# Nanobody substitutions against a DUF4258 protein

The target is a DUF4258 domain-containing protein from Alphaproteobacteria.

Target sequence: MEGLFVSAHANARMNQRGIRGEVVEVLFAYGRRERSSGADVYFMDRAARQRVRGAIGAKAYARLEKGLDAYLVVSNDGTLITTAKRLRRFRR

Starting nanobody, numbered sequentially along the chain: QVQLVESGGGLVQAGGSLRLSCAASGITVSSYDMAWYRQDPGKQRALVARILPRGTLIYDDSVKGRFTISRDNAKNTVHLQMNSLKPEDTAVYYCNAYDDDTGENYWGQGTQVTVSS

In silico complex, binder last:
Amino acid sequence: MEGLFVSAHANARMNQRGIRGEVVEVLFAYGRRERSSGADVYFMDRAARQRVRGAIGAKAYARLEKGLDAYLVVSNDGTLITTAKRLRRFRR
Amino acid sequence: QVQLVESGGGLVQAGGSLRLSCAASGITVSSYDMAWYRQDPGKQRALVARILPRGTLIYDDSVKGRFTISRDNAKNTVHLQMNSLKPEDTAVYYCNAYDDDTGENYWGQGTQVTVSS
């Protein structure tokens, strides 16, 4: 399974928190992954932002950039556990 | 202009299967959030399943494991495979395309699914 699984409830919570589906997908595809025993955390550091910009181009990146201050928590089976906007960056 | 045309609805006995199809024109299904919604009389439309451009899948809990959303980029279509159907699945099903950049929604005219006990 190459895709991320999201419940309808989690999708509604994303929308309520102002986290676009494109941001979630870009974080999953290009974000820095920090693996743990029960889940992975995906977030944007500088290198990940450069990967996104290189992959989608400067114009698309500029449109998306302000939303990329979010993170994902994904279970080992590929299910989104939570996503939220960051109060502080995990890493610079 | 965007057109979404659903097909594949009908009458089926409980435990049976149906496959809904949504033929799209005016958009590329791989570039939009594509979804199936259902509507019960007197209620608002409710999300059943969604597929995002990079393959993220969203299912309502009541259908997870029974329904599968998929798309065929070559034919520019989206499908909902509905297995192990229950009378509670009876509703009008709508294809939806959502432009995540602009917030615009496009809707089909709907297809009736009726599951007899």

All structures and binding effects described here are computed predictions, and none has been measured.

## L52N

The starting nanobody is the first running best. Its L52, in CDR2, rests against the target's helical residues G21 and E25. With asparagine here, the variant is predicted to bind much more weakly, and its position on the target is uncertain. A polar amide is probably a poor replacement for leucine's hydrocarbon surface.

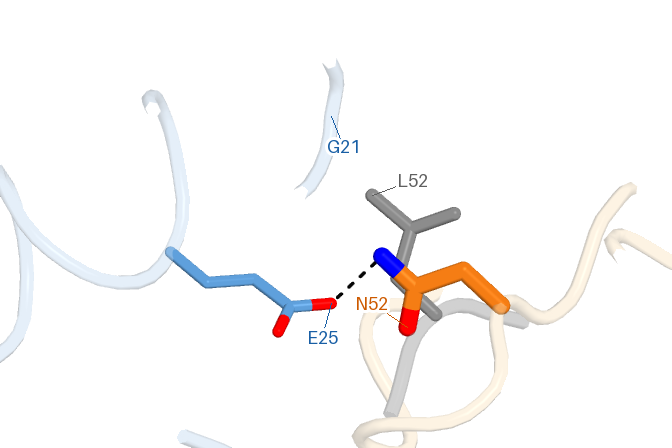
L52N beside target G21 and E25, with the old side chain in gray, the new one in orange and target residues in blue. Here and below, any dashes link polar atoms that lie close in one sampled model; the description keeps to bonds found in a majority of the models.

## L52V

Valine shortens the same side chain over target G21 and E25 but keeps it nonpolar. This variant is expected to be a much weaker binder than the running best and has no reliable binding geometry. Hydrophobicity alone seems insufficient, perhaps because valine lacks leucine's reach.

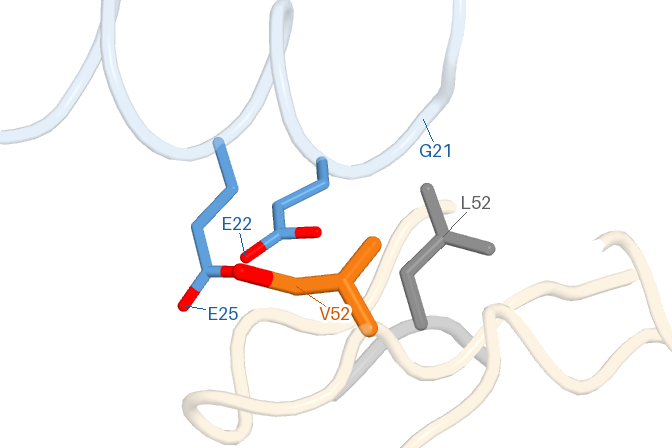
L52V with target G21, E22 and E25.

## P53V

The nanobody's P53, also in CDR2, only grazes target E25. Replacing it with valine gives a variant predicted to bind more weakly, without a dependable model of the complex. So light a contact explains little, but proline's ring may help shape the loop.

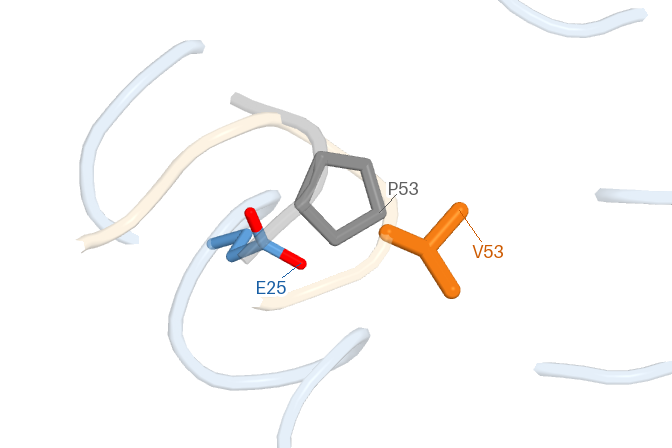
P53V near target E25.

## D100Y

In CDR3, D100 lies against the target's loop residue R20 and forms a salt bridge with it. It also hydrogen-bonds to the backbone of target E22, despite that residue's like charge. The tyrosine variant is expected to be a much weaker binder, and its placement is unresolved. The likely cost is the carboxylate, whose charge suits R20.

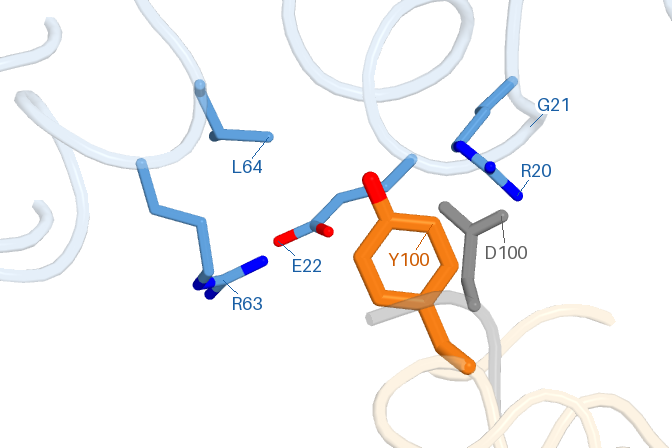
D100Y among target R20, G21, E22, R63 and L64.

## P53Y+Y59K

This variant changes P53, at the fringe of target E25, and CDR2 residue Y59, whose backbone hydrogen-bonds to the backbone of target V6 and A8. It is predicted to bind much more weakly, with no trustworthy docking arrangement. Losing proline may contribute, but the effects of the two substitutions cannot be separated.

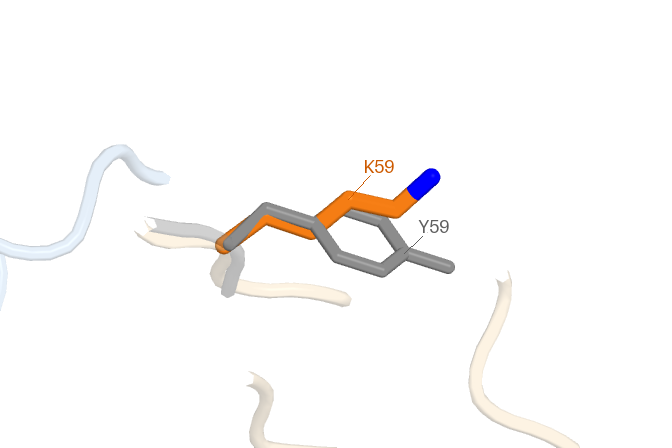
Y59K overlaid on the earlier design's pose, with no target residue close enough to be drawn.

## T56D

CDR2 residue T56 nestles against target L4, V6 and E25, and hydrogen-bonds to E25 through both backbone and side chain. Aspartate here is expected to make a much weaker binder, whose orientation remains uncertain. It probably fails to replace threonine's hydrogen-bond donor while bringing negative charge close to a glutamate.

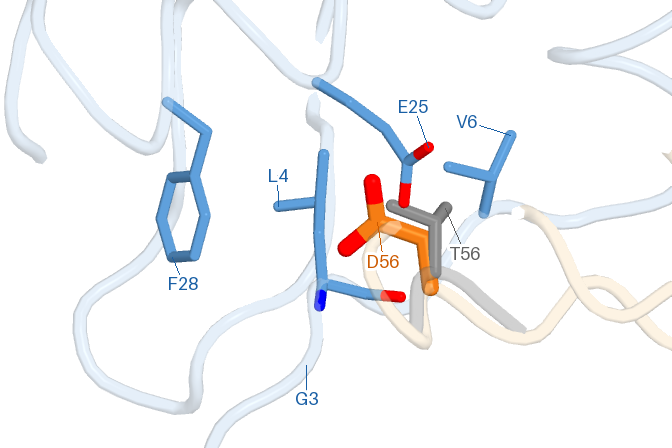
T56D overlaid on the earlier design's pose, with target G3, L4, V6, E25 and F28.

## I58L

I58 of CDR2 contacts target V6, at the edge of a strand, and the helical A8 and N11. Its isomer leucine yields a variant predicted to bind much more weakly, with no well-defined complex. Shape may be the issue: isoleucine branches at the β-carbon, which favors an extended backbone, whereas leucine branches farther out.

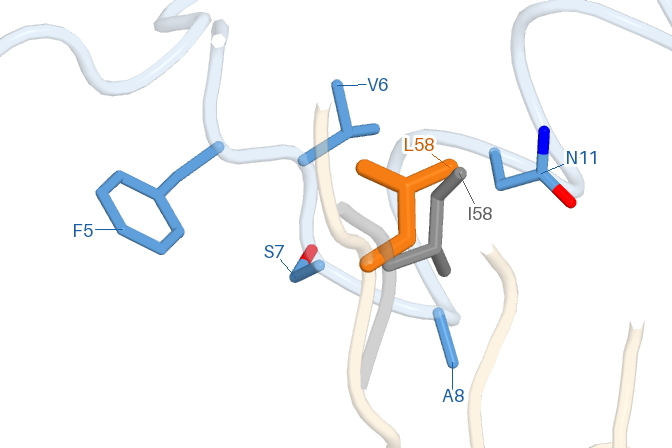
I58L overlaid on the earlier design's pose, with target F5, V6, S7, A8 and N11.

## P53I+D100P

Isoleucine replaces the proline that skims target E25, and proline replaces the aspartate paired with target R20. The variant is expected to be a much weaker binder and cannot be placed reliably. Either an altered loop shape or the missing charge could be responsible.

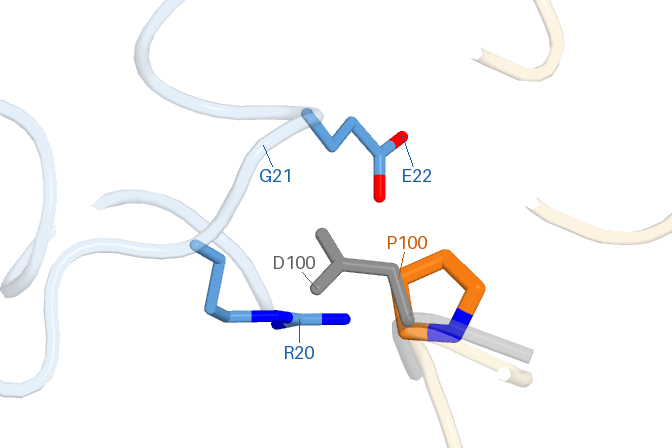
D100P with target R20, G21 and E22.

## L52Y

Tyrosine puts an aromatic ring where L52 meets target G21 and E25. The variant is predicted to bind much more weakly than the running best, and its contacts cannot be assigned with confidence. Together with asparagine and valine, this suggests a site that fits leucine's particular size and shape.

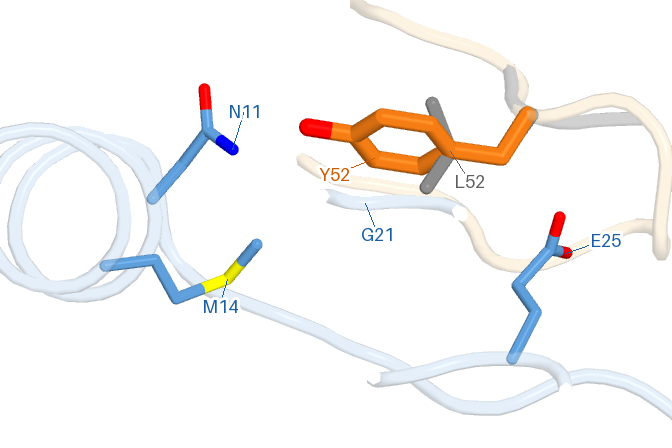
L52Y overlaid on the earlier design's pose, with target N11, M14, G21 and E25.

## D100W

Tryptophan replaces the aspartate that engages target R20 and the E22 backbone. A much weaker binder is expected, again without a credible binding geometry. Aromatic rings can stack against arginine, but neither ring tried here appears to make up for the salt bridge.

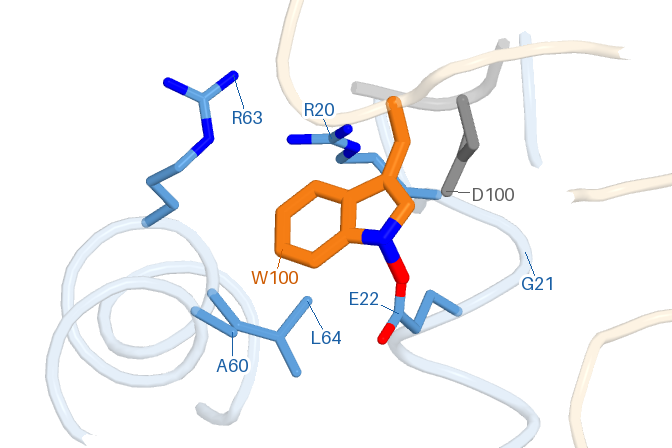
D100W among target R20, G21, E22, A60, R63 and L64.

## I58V+Y59G

Both side chains shrink: I58, which contacts target V6, A8 and N11, and Y59, whose backbone pairs with V6 and A8. The variant is predicted to bind much more tightly and becomes the running best.

V58 still touches target V6 and N11, though no longer A8, and G59 keeps the backbone pairing. Elsewhere, the nanobody's R50 loses a hydrogen bond to target N11, and T56 loses contact with V6. These losses do not explain the gain. Less bulk may let the paired backbones settle more comfortably, but neither substitution can be credited alone.

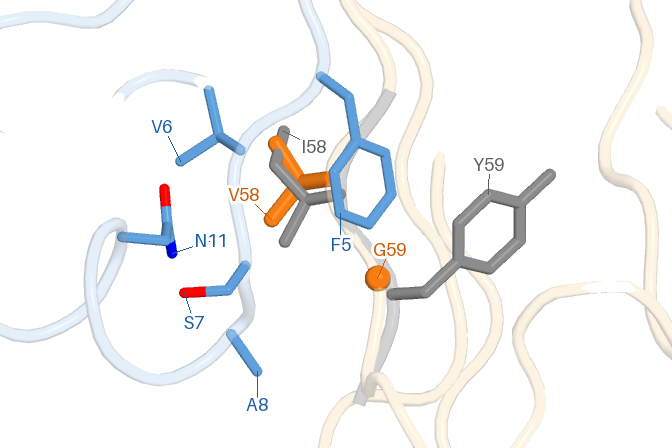
I58V+Y59G with target F5, V6, S7, A8 and N11.

## G59S

Serine adds a small side chain to G59, which meets target V6 and A8 through backbone hydrogen bonds. The variant is expected to be a stronger binder and takes over as the running best, carrying V58 and S59 forward. The backbone pairing persists, and R50 regains its hydrogen bond to target N11. Serine may steady the segment by being less flexible than glycine while adding little bulk.

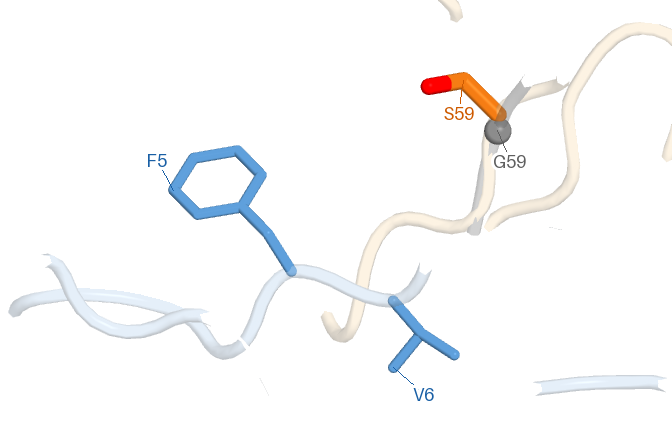
G59S beside target F5 and V6.

## R54Y

In the running best, CDR2 residue R54 lies against target E25 and Y30, and its backbone hydrogen-bonds to E25. With tyrosine, the variant is predicted to bind much more weakly. All these contacts survive, so they do not account for the loss. Arginine's positive charge near the acidic E25 may matter, even without a modelled salt bridge.

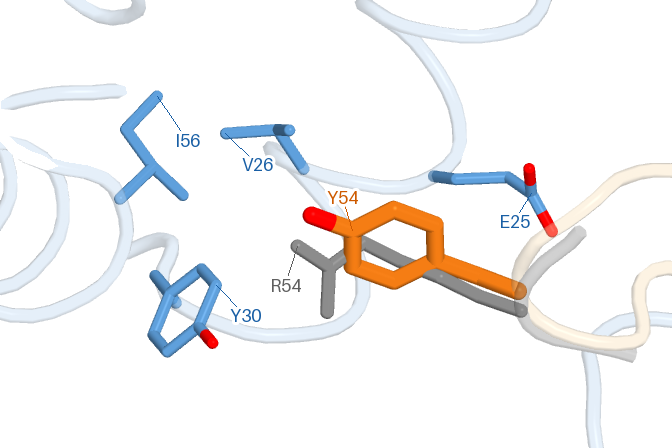
R54Y with target E25, V26, Y30 and I56.

## R50Q+S59L

R50 of CDR2 hydrogen-bonds to target N11, and S59 pairs with the backbone of V6 and A8. Changing them to glutamine and leucine gives what is expected to be a weaker binder. Q50 only brushes N11, while L59 retains the backbone bonds. Glutamine's shorter reach or leucine's bulk could each contribute.

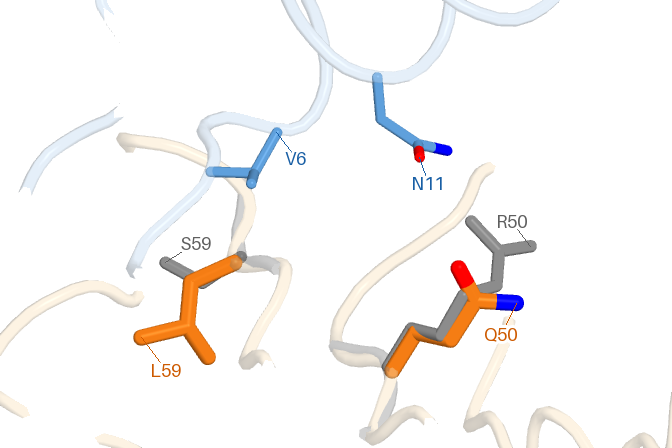
R50Q+S59L with target V6 and N11.

## R50D+L57Y

Aspartate replaces the arginine bonded to target N11. Tyrosine replaces CDR2 residue L57, which rests on target F5 and pairs its backbone with L4 and V6. The variant is predicted to bind much more weakly, and no reliable arrangement emerges. The charge reversal and the added ring are both plausible causes.

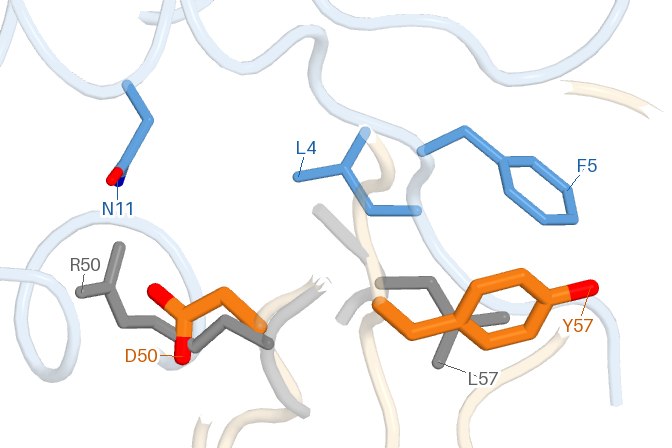
R50D+L57Y overlaid on the earlier design's pose, with target L4, F5 and N11.

## R50L

Here only R50 changes, exchanging its hydrogen bond to target N11 for a nonpolar side chain. The result is expected to be a much weaker binder, with an uncertain position on the target. Arginine's length and polarity probably both matter. The hydrogen bond is unlikely to be the whole explanation, since I58V+Y59G fares well without it.

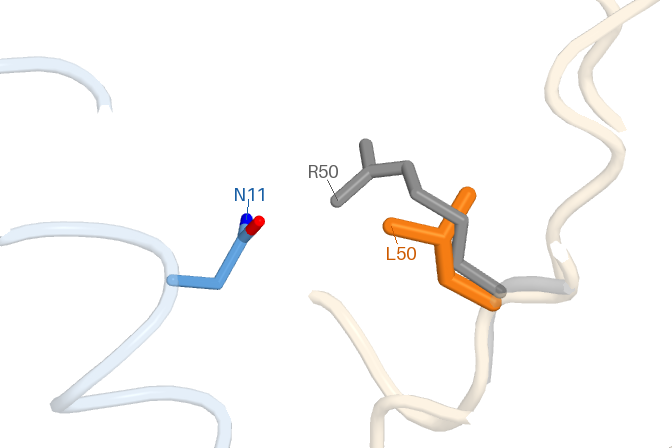
R50L near target N11.

## R54L

Leucine takes the place of the arginine lying against target E25 and Y30. This variant is predicted to bind much more weakly. L54 keeps the backbone hydrogen bond and the contact with E25, but no longer reaches Y30. Because tyrosine retains the Y30 contact and also fares poorly, the missing positive charge is the likelier shared cause.

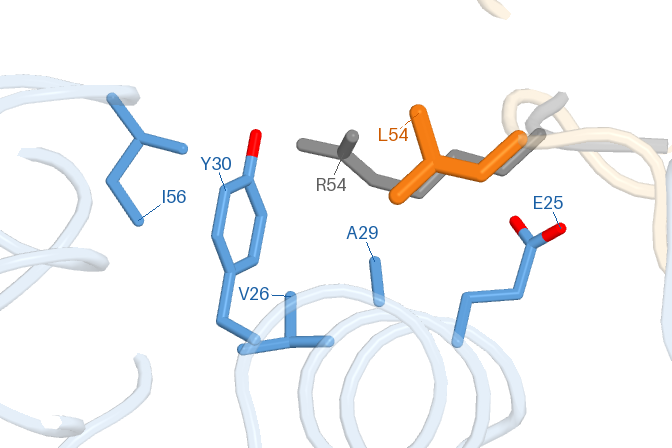
R54L with target E25, V26, A29, Y30 and I56.

## V58I+D100E

V58, against target V6 and N11, reverts to isoleucine, while D100, paired with target R20, lengthens to glutamate. The variant is expected to be a weaker binder than the running best. I58 touches the same residues as valine. E100 keeps the salt bridge and hydrogen-bonds to the backbone of G21 as well as E22. The contacts offer no clear reason for the decline, and either enlargement may be responsible.

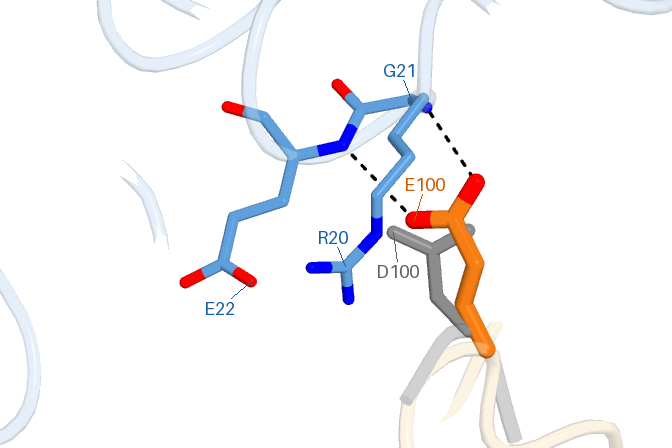
D100E with target R20, G21 and E22.

## L57Y

This substitution now stands alone, at the leucine that rests on target F5 and pairs with the L4 and V6 backbone. The variant is predicted to bind much more weakly. Y57 keeps those interactions and also touches target M1, so the contacts do not explain the loss, although the larger ring may fit awkwardly beside F5. L57Y could therefore account for the result of R50D+L57Y, leaving the effect of R50D unknown.

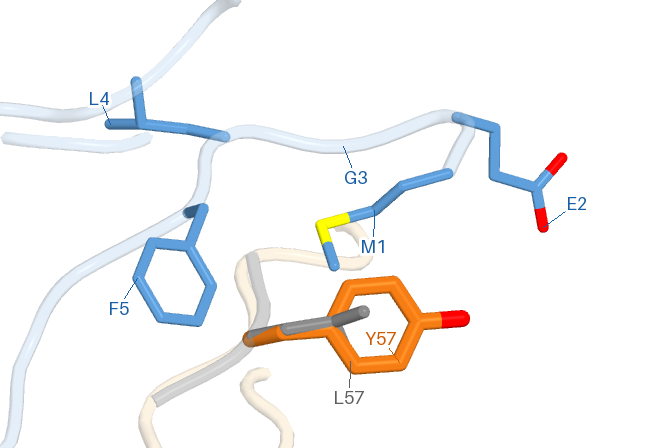
L57Y with target M1, E2, G3, L4 and F5.

## The overall best design

The best design carries I58V+Y59S relative to the starting nanobody and is predicted to bind much more tightly than it. Confidence in the modelled interface is moderate.

Final sequence: QVQLVESGGGLVQAGGSLRLSCAASGITVSSYDMAWYRQDPGKQRALVARILPRGTLVSDDSVKGRFTISRDNAKNTVHLQMNSLKPEDTAVYYCNAYDDDTGENYWGQGTQVTVSS

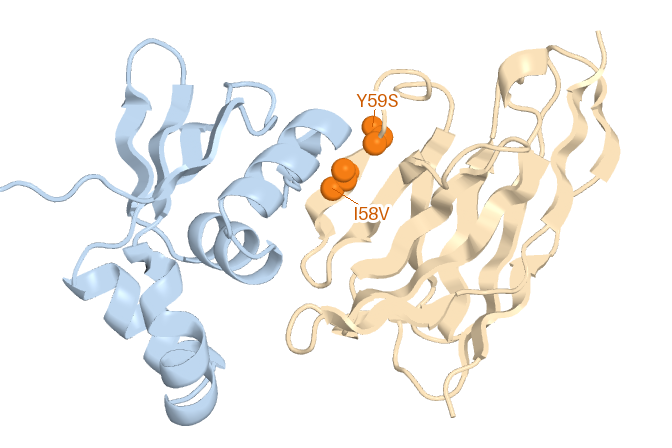
The final complex, with the target in pale blue, the nanobody in pale orange and the side chains that differ from the start as orange spheres.

## What the target wants from a binder

The predictions favor a CDR2 whose backbone, at positions 57 and 59, pairs with target L4, V6 and A8. Along this stretch they favor leucine at 57 against F5, compact β-branched valine at 58 against V6 and N11, and small serine at 59. The long, polar R50 reaches target N11.

Around target E25, the preferred nanobody residues are L52 for its nonpolar fit, P53 probably for loop shape, R54 probably for its charge, and T56 for its hydroxyl. The backbones of R54, G55 and T56 also hydrogen-bond to E25.

In CDR3, the predictions favor an acidic residue at 100 facing target R20, with aspartate in the best design. D101 forms salt bridges with target R20 and R63, though no variant tests its importance.

The predictions argue against aromatic replacements at 52, 54, 57 and 100, aspartate at 56, valine or asparagine at 52, and leucine at 50, 54 or 58. On this target, well-fitting side chains appear to count for more than additional contacts.